Designing a minibinder against a pentatricopeptide repeat protein

The target is a pentatricopeptide repeat-containing protein from the IRL clade.

Target sequence: MSFLRYVVSVSISNSTSCSHSLQHFNDDVVDVVSLFNRMLRNKPTPPAIEFGKILGSLVKDKLYSIVVSLSHQMELTRVTPDFVTYNTLMNSLCHLGHITFSFSILEKILKRGYRPNAITLTTIIKGLCLKGHLHQALQFHDNVLAHRY

Starting binder: DEDEDDEYDEYYERYREEYEDDEDSENDREEREGHRDIFRLLREIFRIMLSGGEDSPEAKEKLKEKKKEVEERLEKTDNPAVAKLYKDILEILQ

Backbone model:
Amino acid sequence: MSFLRYVVSVSISNSTSCSHSLQHFNDDVVDVVSLFNRMLRNKPTPPAIEFGKILGSLVKDKLYSIVVSLSHQMELTRVTPDFVTYNTLMNSLCHLGHITFSFSILEKILKRGYRPNAITLTTIIKGLCLKGHLHQALQFHDNVLAHRY
Amino acid sequence: DEDEDDEYDEYYERYREEYEDDEDSENDREEREGHRDIFRLLREIFRIMLSGGEDSPEAKEKLKEKKKEVEERLEKTDNPAVAKLYKDILEILQ
């Protein structure tokens, strides 16, 4: 499944779930999502740290699919995620079991000139281990050490 | 450099600082030591998991010992970035 089709699938699910699964969230979560979407339309665009704070609070509450959906909305509105937002997205994708998409985000990090750090690399290793891909996790770990990451 | 507004805010601010040149600070020193420990621990864990599989009683006992070691290190660190790395290892070990 391609990354684009996955992101569309999660976004469609969240759109359908917005009316249904938000019945299971408190009003603070609904307000946070609404705030994020308003911020995407503000002119000028708020600083990247403000988006990161919201995404971080959603990760703390284990709302990983919402993080993926909101990150997709950033791309649709041409608000470029920063390095921390990419790491947060990677972590969310790993928890959702979608490690292949986390590798696609790693490619974006590299193309934008960021250097992956220990947290970035440990997130990938964790995702591989959670999927039971221990041999691949060891290969990734050794490859990272051989290339100074 | 840490304001305690939110654990995630400290985590976020730590990430942003990594784009700057290396600074001689106690946090930077602790982070470098923590990074080295993380990769050593991961190598040891992989050695245990791959040598006989997780299901052997010997491997399970060794992994329990590693889990306790990581939990002790997590309890002792005040650096949020290092704590995140230890928490990731604990998720691998569960």

Every structure and binding change here comes from a computer model's assessment of each variant's interface, not from measurement.

Step 1 puts isoleucine in place of the binder's Leu42 and lysine in place of Leu50, both in helix 2. Leu42 rests against the target's Ile125 and His141, and Leu50 against its Leu138. True or false: compared with the template, the best design so far, binding changes very little?

Prediction: False; binding deteriorates sharply. No reliable pose emerges. A reshaped side chain and a new charge may both fit this hydrophobic surface poorly.

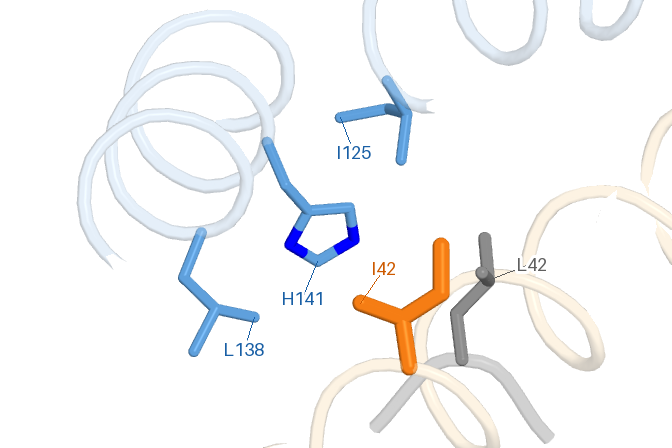
Isoleucine in place of Leu42 near Ile125, Leu138 and His141, with the old side chain gray, the new one orange and target residues blue. Throughout, dashed lines are the polar contacts of just the one model drawn; the text counts only contacts that most of the models share.

Step 2 puts alanine in place of Asp88, in helix 4, which touches the target's Thr122 and forms a salt bridge with its Lys126. Would you expect this to destabilise the complex?

Prediction: Yes, severely. The model cannot place the binder with confidence. A methyl group offers neither charge nor hydrogen bonds, so this site probably needs a polar partner.

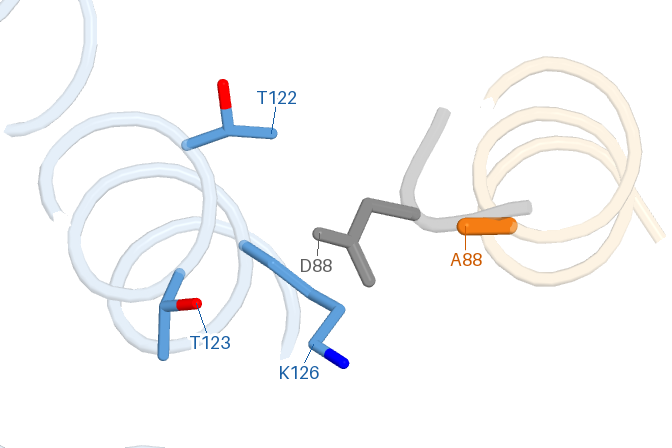
Alanine in place of Asp88, overlaid on the template pose near the target's Thr122, Thr123 and Lys126.

Step 3 puts tryptophan in place of Phe39, arginine in place of Leu42 and glutamine in place of Leu50. These helix 2 residues cover the target's Ile125, Leu138, His141 and Leu145. How does the variant compare with the template?

Prediction: It binds far worse. Its position is uncertain. Extra bulk, buried charge or lost hydrophobic contact could each be responsible.

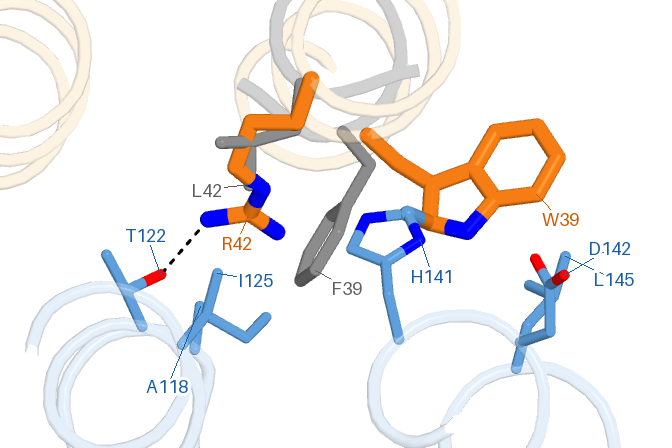
Tryptophan in place of Phe39 and arginine in place of Leu42, near the target's Ile125, His141 and Leu145.

Step 4 puts phenylalanine in place of Tyr8, serine in place of Asp9 and leucine in place of Tyr12, all in helix 1. On the target, Tyr8 meets Gly56 and Val59, Asp9 grazes Lys53, and Tyr12 contacts Gly52 and Val84 while hydrogen bonding to Asp82 and the backbone of Ala48 and Ile49. Do we lose affinity?

Prediction: Yes, affinity falls. The binder shifts, and none of the new residues holds a steady contact. The mutations may jointly loosen helix 1.

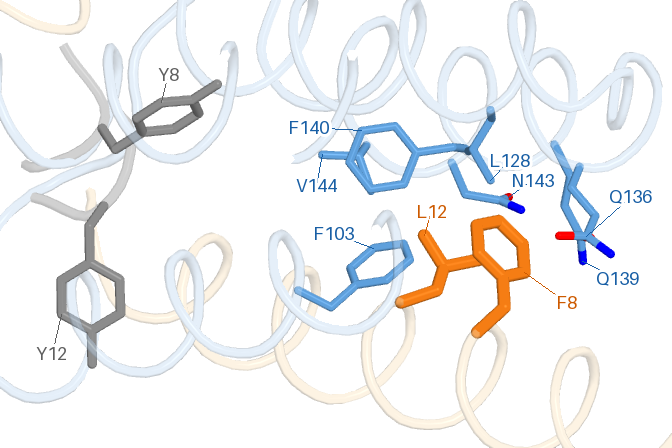
Leucine in place of Tyr12 and phenylalanine in place of Tyr8, with the old binder overlaid on the new pose, near the target's Phe103, Leu128 and Phe140.

Step 5 puts tyrosine in place of His35, serine in place of Ala81 and phenylalanine in place of Glu91. His35 touches the target's Ala118, Ala81 brushes its Ile119, and Glu91 pairs with its Lys126. Is this worth synthesizing for tighter binding?

Prediction: No, it probably binds far worse. No dependable pose is found. Losing the salt bridge is one plausible cause, though the mutations cannot be separated.

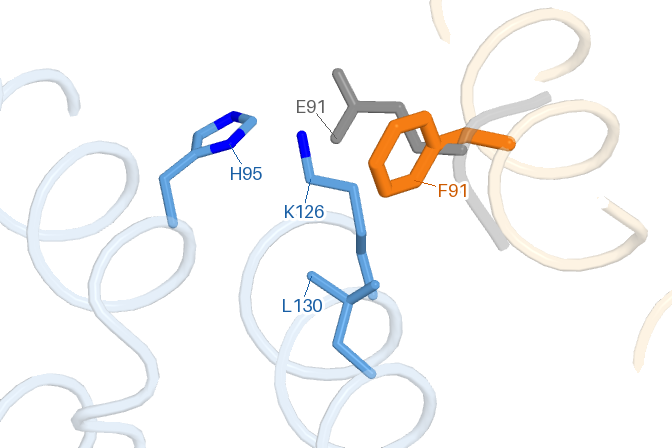
Phenylalanine in place of Glu91, near the target's His95, Lys126 and Leu130.

Step 6 puts serine in place of Tyr15 and lysine in place of Asp88. Tyr15 lies against the target's Phe83, Val84 and Asn117, while Asp88 pairs with its Lys126. Would you keep this variant or drop it?

Prediction: Drop it; binding suffers. In a shifted pose, Ser15 hydrogen bonds to the target's Asn87 and Lys88 meets its Ile125, while the binder's Tyr12 loses its hydrogen bonds. Repulsion between Lys88 and Lys126 may contribute.

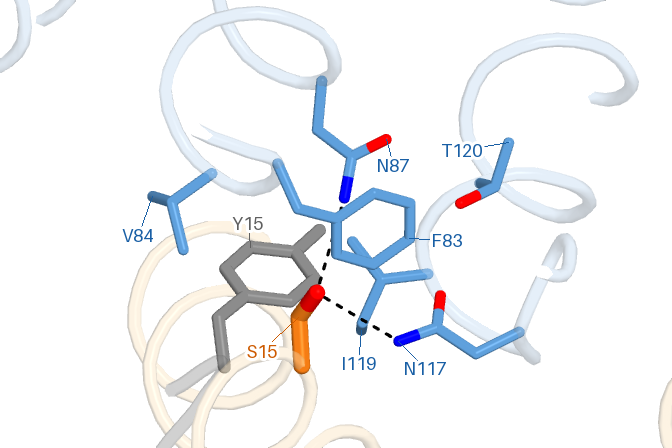
Serine in place of Tyr15, near the target's Phe83, Asn87 and Ile119.

Step 7 puts asparagine in place of both Tyr15 and Asp88, removing the ring beside the target's Phe83 and the charge facing its Lys126. True or false: binding changes very little?

Prediction: False; binding improves, and this becomes the template. Asn15 has no steady contact, but Asn88 hydrogen bonds to the target's Thr122 and Lys126. Well-placed hydrogen bonds may serve here as well as charge, although neither mutation can be credited alone.

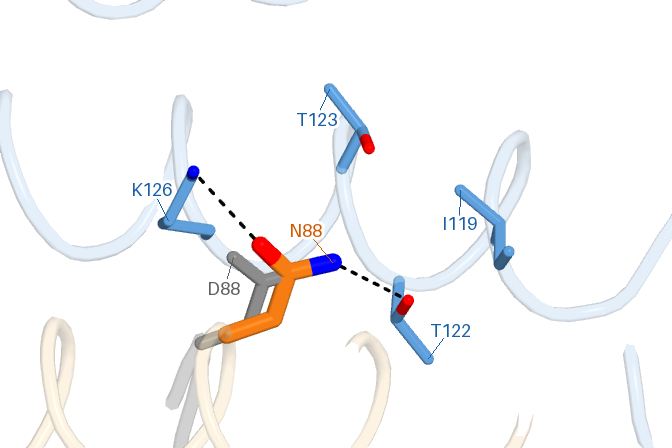
Asparagine in place of Asp88, near the target's Thr122, Thr123 and Lys126.

Step 8 puts serine in place of Asn88 and arginine in place of Glu91. Both old residues engage the target's Lys126; Asn88 also hydrogen bonds to its Thr122, and Glu91 to its His95. Would you expect a less stable complex?

Prediction: Yes, much less stable. The binder docks differently, with Ser88 against the target's Ile125 and Arg91 lacking a steady partner. Serine may be too short, and arginine probably repels Lys126.

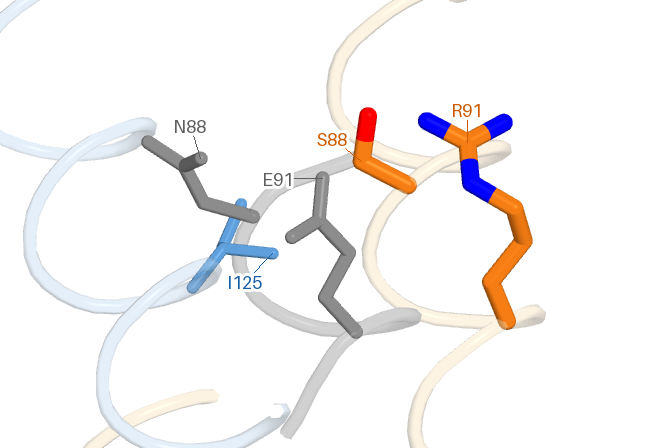
Serine in place of Asn88 and arginine in place of Glu91, with the old binder overlaid on the new pose, near the target's Ile125.

Step 9 puts histidine in place of Phe39 and serine in place of Glu91. Phe39 packs among the target's Thr122, His141, Val144 and Leu145, and Glu91 links its His95 and Lys126. How does binding compare with the template's?

Prediction: It is worse. The pose shifts, leaving His39 against the target's Leu145 and Tyr149, and Ser91 touching Lys126 without a salt bridge. Both the more polar ring and the missing charge could matter.

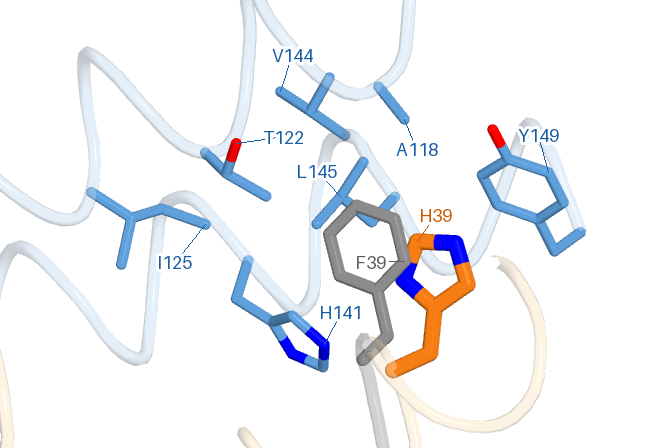
Histidine in place of Phe39, near the target's His141, Leu145 and Tyr149.

Step 10 puts tyrosine in place of Glu7, a helix 1 residue with no steady target contact. Do we lose affinity?

Prediction: No, affinity is about the same. Tyr7 finds no lasting partner either, which probably explains it. The template stays.

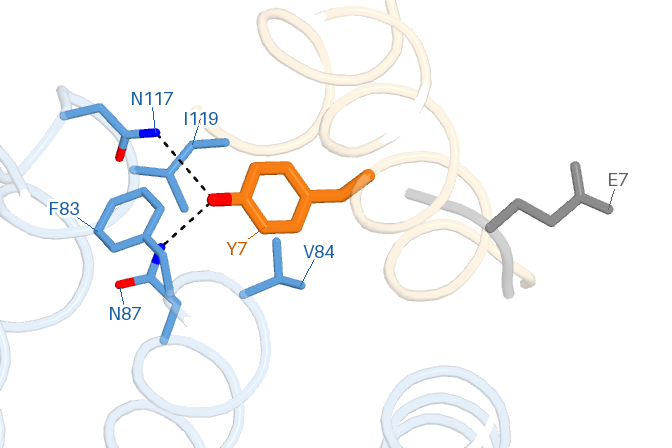
Tyrosine in place of Glu7, with the old binder overlaid on the new pose, near the target's Phe83, Val84 and Ile119.

Step 11 puts aspartate in place of Glu4, which also lacks a steady target contact. Is it worth making for tighter binding?

Prediction: Probably not; binding looks unchanged. Asp4 keeps the charge and only grazes the target's Lys60, apparently too lightly to matter.

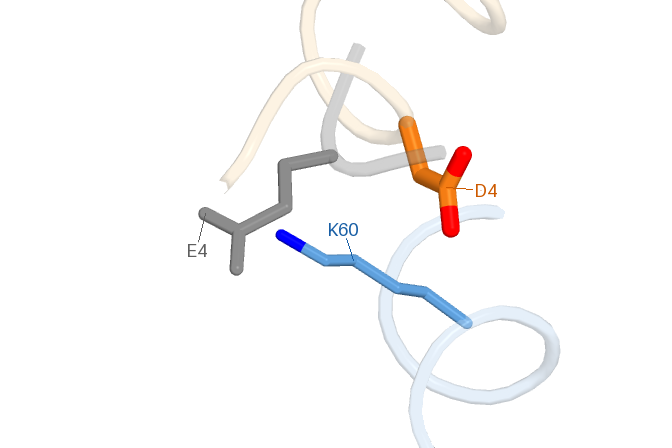
Aspartate in place of Glu4, near the target's Lys60.

Step 12 puts tyrosine in place of Arg43, in helix 2, which leans on the target's His141 and forms a salt bridge with its Asp142. Keep it or drop it?

Prediction: Drop it; binding suffers badly. The model settles on no trustworthy pose. This lone mutation suggests that a long, positive side chain reaching Asp142 helps anchor the helix.

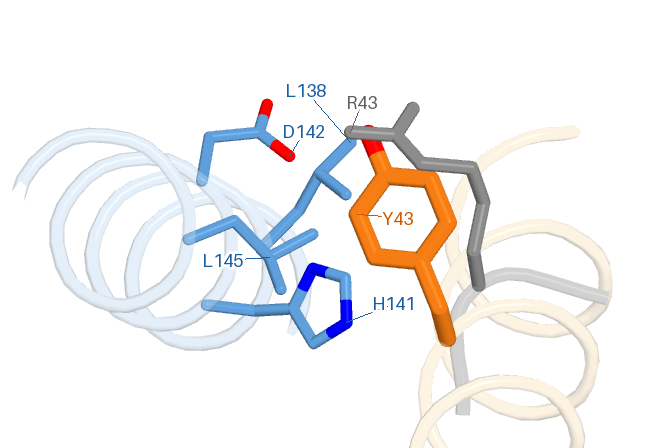
Tyrosine in place of Arg43, overlaid on the template pose near the target's His141 and Asp142.

Step 13 puts aspartate in place of Glu91, shortening the acid that bonds to the target's His95 and Lys126. True or false: binding hardly changes?

Prediction: False; binding improves, giving a new template. Asp91 keeps both interactions and also packs against His95, while the binder's Asn88 gains a hydrogen bond to the target's Thr123. The shorter acid may seat helix 4 more snugly.

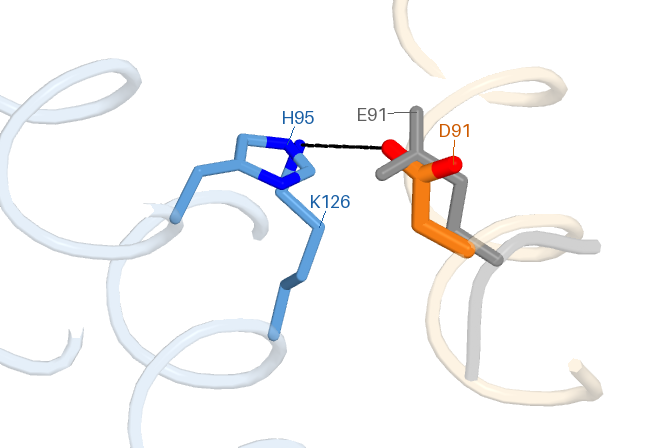
Aspartate in place of Glu91, near the target's His95 and Lys126.

Step 14 puts valine in place of Tyr12, which now touches the target's Ala48, Ile49 and Val84 and hydrogen bonds to its Asp82. Would you expect this to destabilise the complex?

Prediction: No, stability likely stays about the same. Yet the pose shifts and Val12 has no steady contact. Tyr12 seems less important than its contacts suggest, though the template retains it.

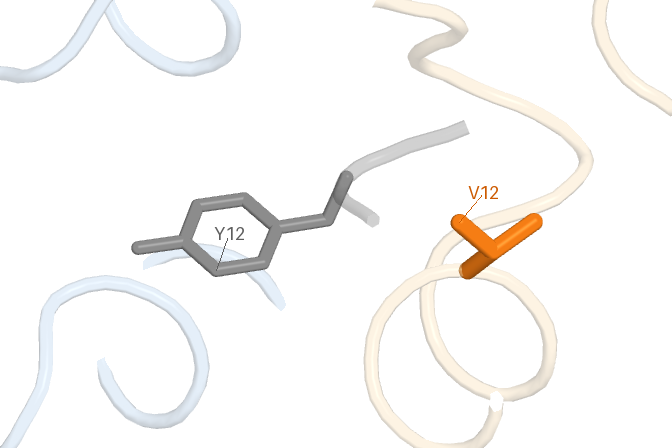
Valine in place of Tyr12, with the old binder overlaid on the new pose and no target residue near enough to draw.

Step 15 again puts valine in place of Tyr12, and adds phenylalanine in place of Lys84. This helix 4 lysine touches the target's Ile119 and sits near the like charge of its Lys126. How does the variant compare with the template?

Prediction: It binds worse. Val12 touches the target's Val84, Phe84 keeps the Ile119 contact, and the binder's Asn88 loses its bond to Thr123. Since valine alone is neutral, phenylalanine is the likely cause, perhaps by disturbing helix 4's fit.

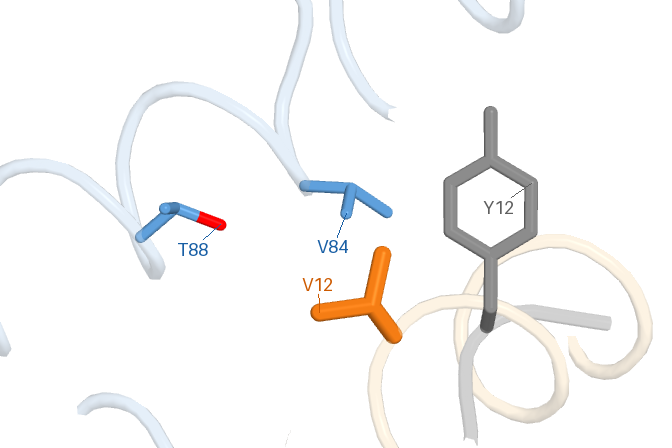
Valine in place of Tyr12, with the old binder overlaid on the new pose, near the target's Val84 and Thr88.

Step 16 puts tyrosine in place of Glu7, glutamine in place of Tyr11 and isoleucine in place of Phe46. Glu7 has no steady partner, Tyr11 touches the target's Val84 and Ile119, and Phe46 spans its Ile125, Cys129, Ala137, Leu138 and His141. Do we lose affinity?

Prediction: No, we gain it, and all three mutations enter the template. Tyr7 takes over the Ile119 contact, Gln11 keeps Val84 and hydrogen bonds to the target's Asn117, and Ile46 retains Cys129, Ala137 and Leu138. Tyr7 made no difference alone, so it may help only with these companions, or not at all.

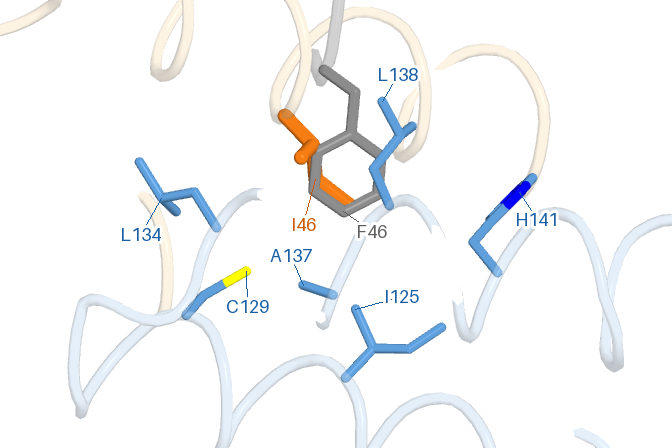
Isoleucine in place of Phe46, near the target's Cys129, Ala137 and Leu138.

Step 17 puts tyrosine in place of Asp5 and glutamine in place of Leu85. Asp5 skims the target's Lys53, Gly56 and Ser57, while Leu85 nestles against its Ala118, Ile119 and Thr122. Is this worth synthesizing for tighter binding?

Prediction: No, it probably binds far worse. Tyr5 holds no steady contact, Gln85 loses Thr122, and the binder's His35 and Phe39 part from the target's Tyr149. A polar amide on this largely nonpolar patch is a plausible cause, but is not tested alone.

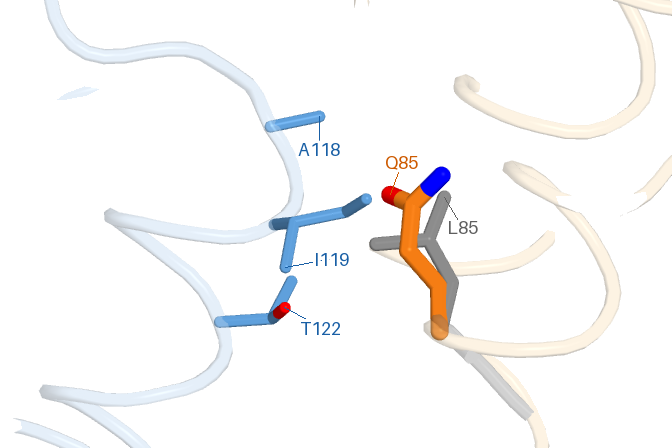
Glutamine in place of Leu85, near the target's Ala118, Ile119 and Thr122.

The best design overall comes from step 16 and carries Tyr7, Gln11, Asn15, Ile46, Asn88 and Asp91. It has a confidently modelled interface and is predicted to bind far better than the start.

Final binder: DEDEDDYYDEQYERNREEYEDDEDSENDREEREGHRDIFRLLREIIRIMLSGGEDSPEAKEKLKEKKKEVEERLEKTDNPAVAKLYKNILDILQ

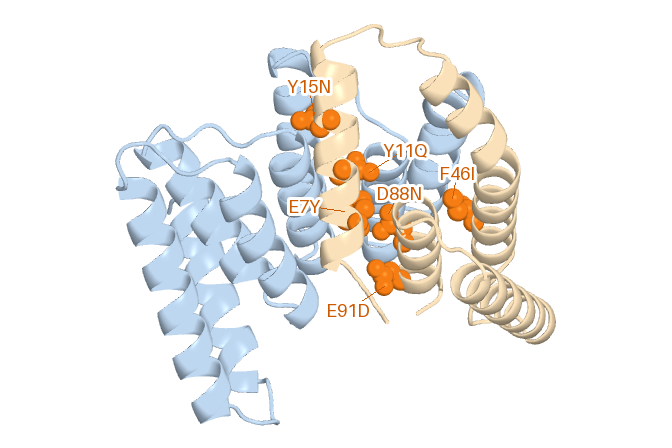
The final complex, with the target pale blue, the binder pale orange and side chains that differ from the start as orange spheres.

What does this target want? The predictions favor hydrophobic side chains at binder positions 39, 42, 46 and 50, facing the target's surface from Ile125 to Leu145, and leucine at 85 against its Ala118, Ile119 and Thr122. That evidence comes from combined mutations. Single mutations support the polar anchors: arginine at 43 for the target's Asp142, a short acid at 91 for its His95 and Lys126, and more than an alanine at 88, where asparagine bonds to its Thr122, Thr123 and Lys126. Helix 1 appears more tolerant, with little riding on positions 4, 7 or 12 individually.

The predictions disfavor polar residues on the hydrophobic patches, positive charge at binder positions 88 or 91, and aromatic rings at 43 or 84.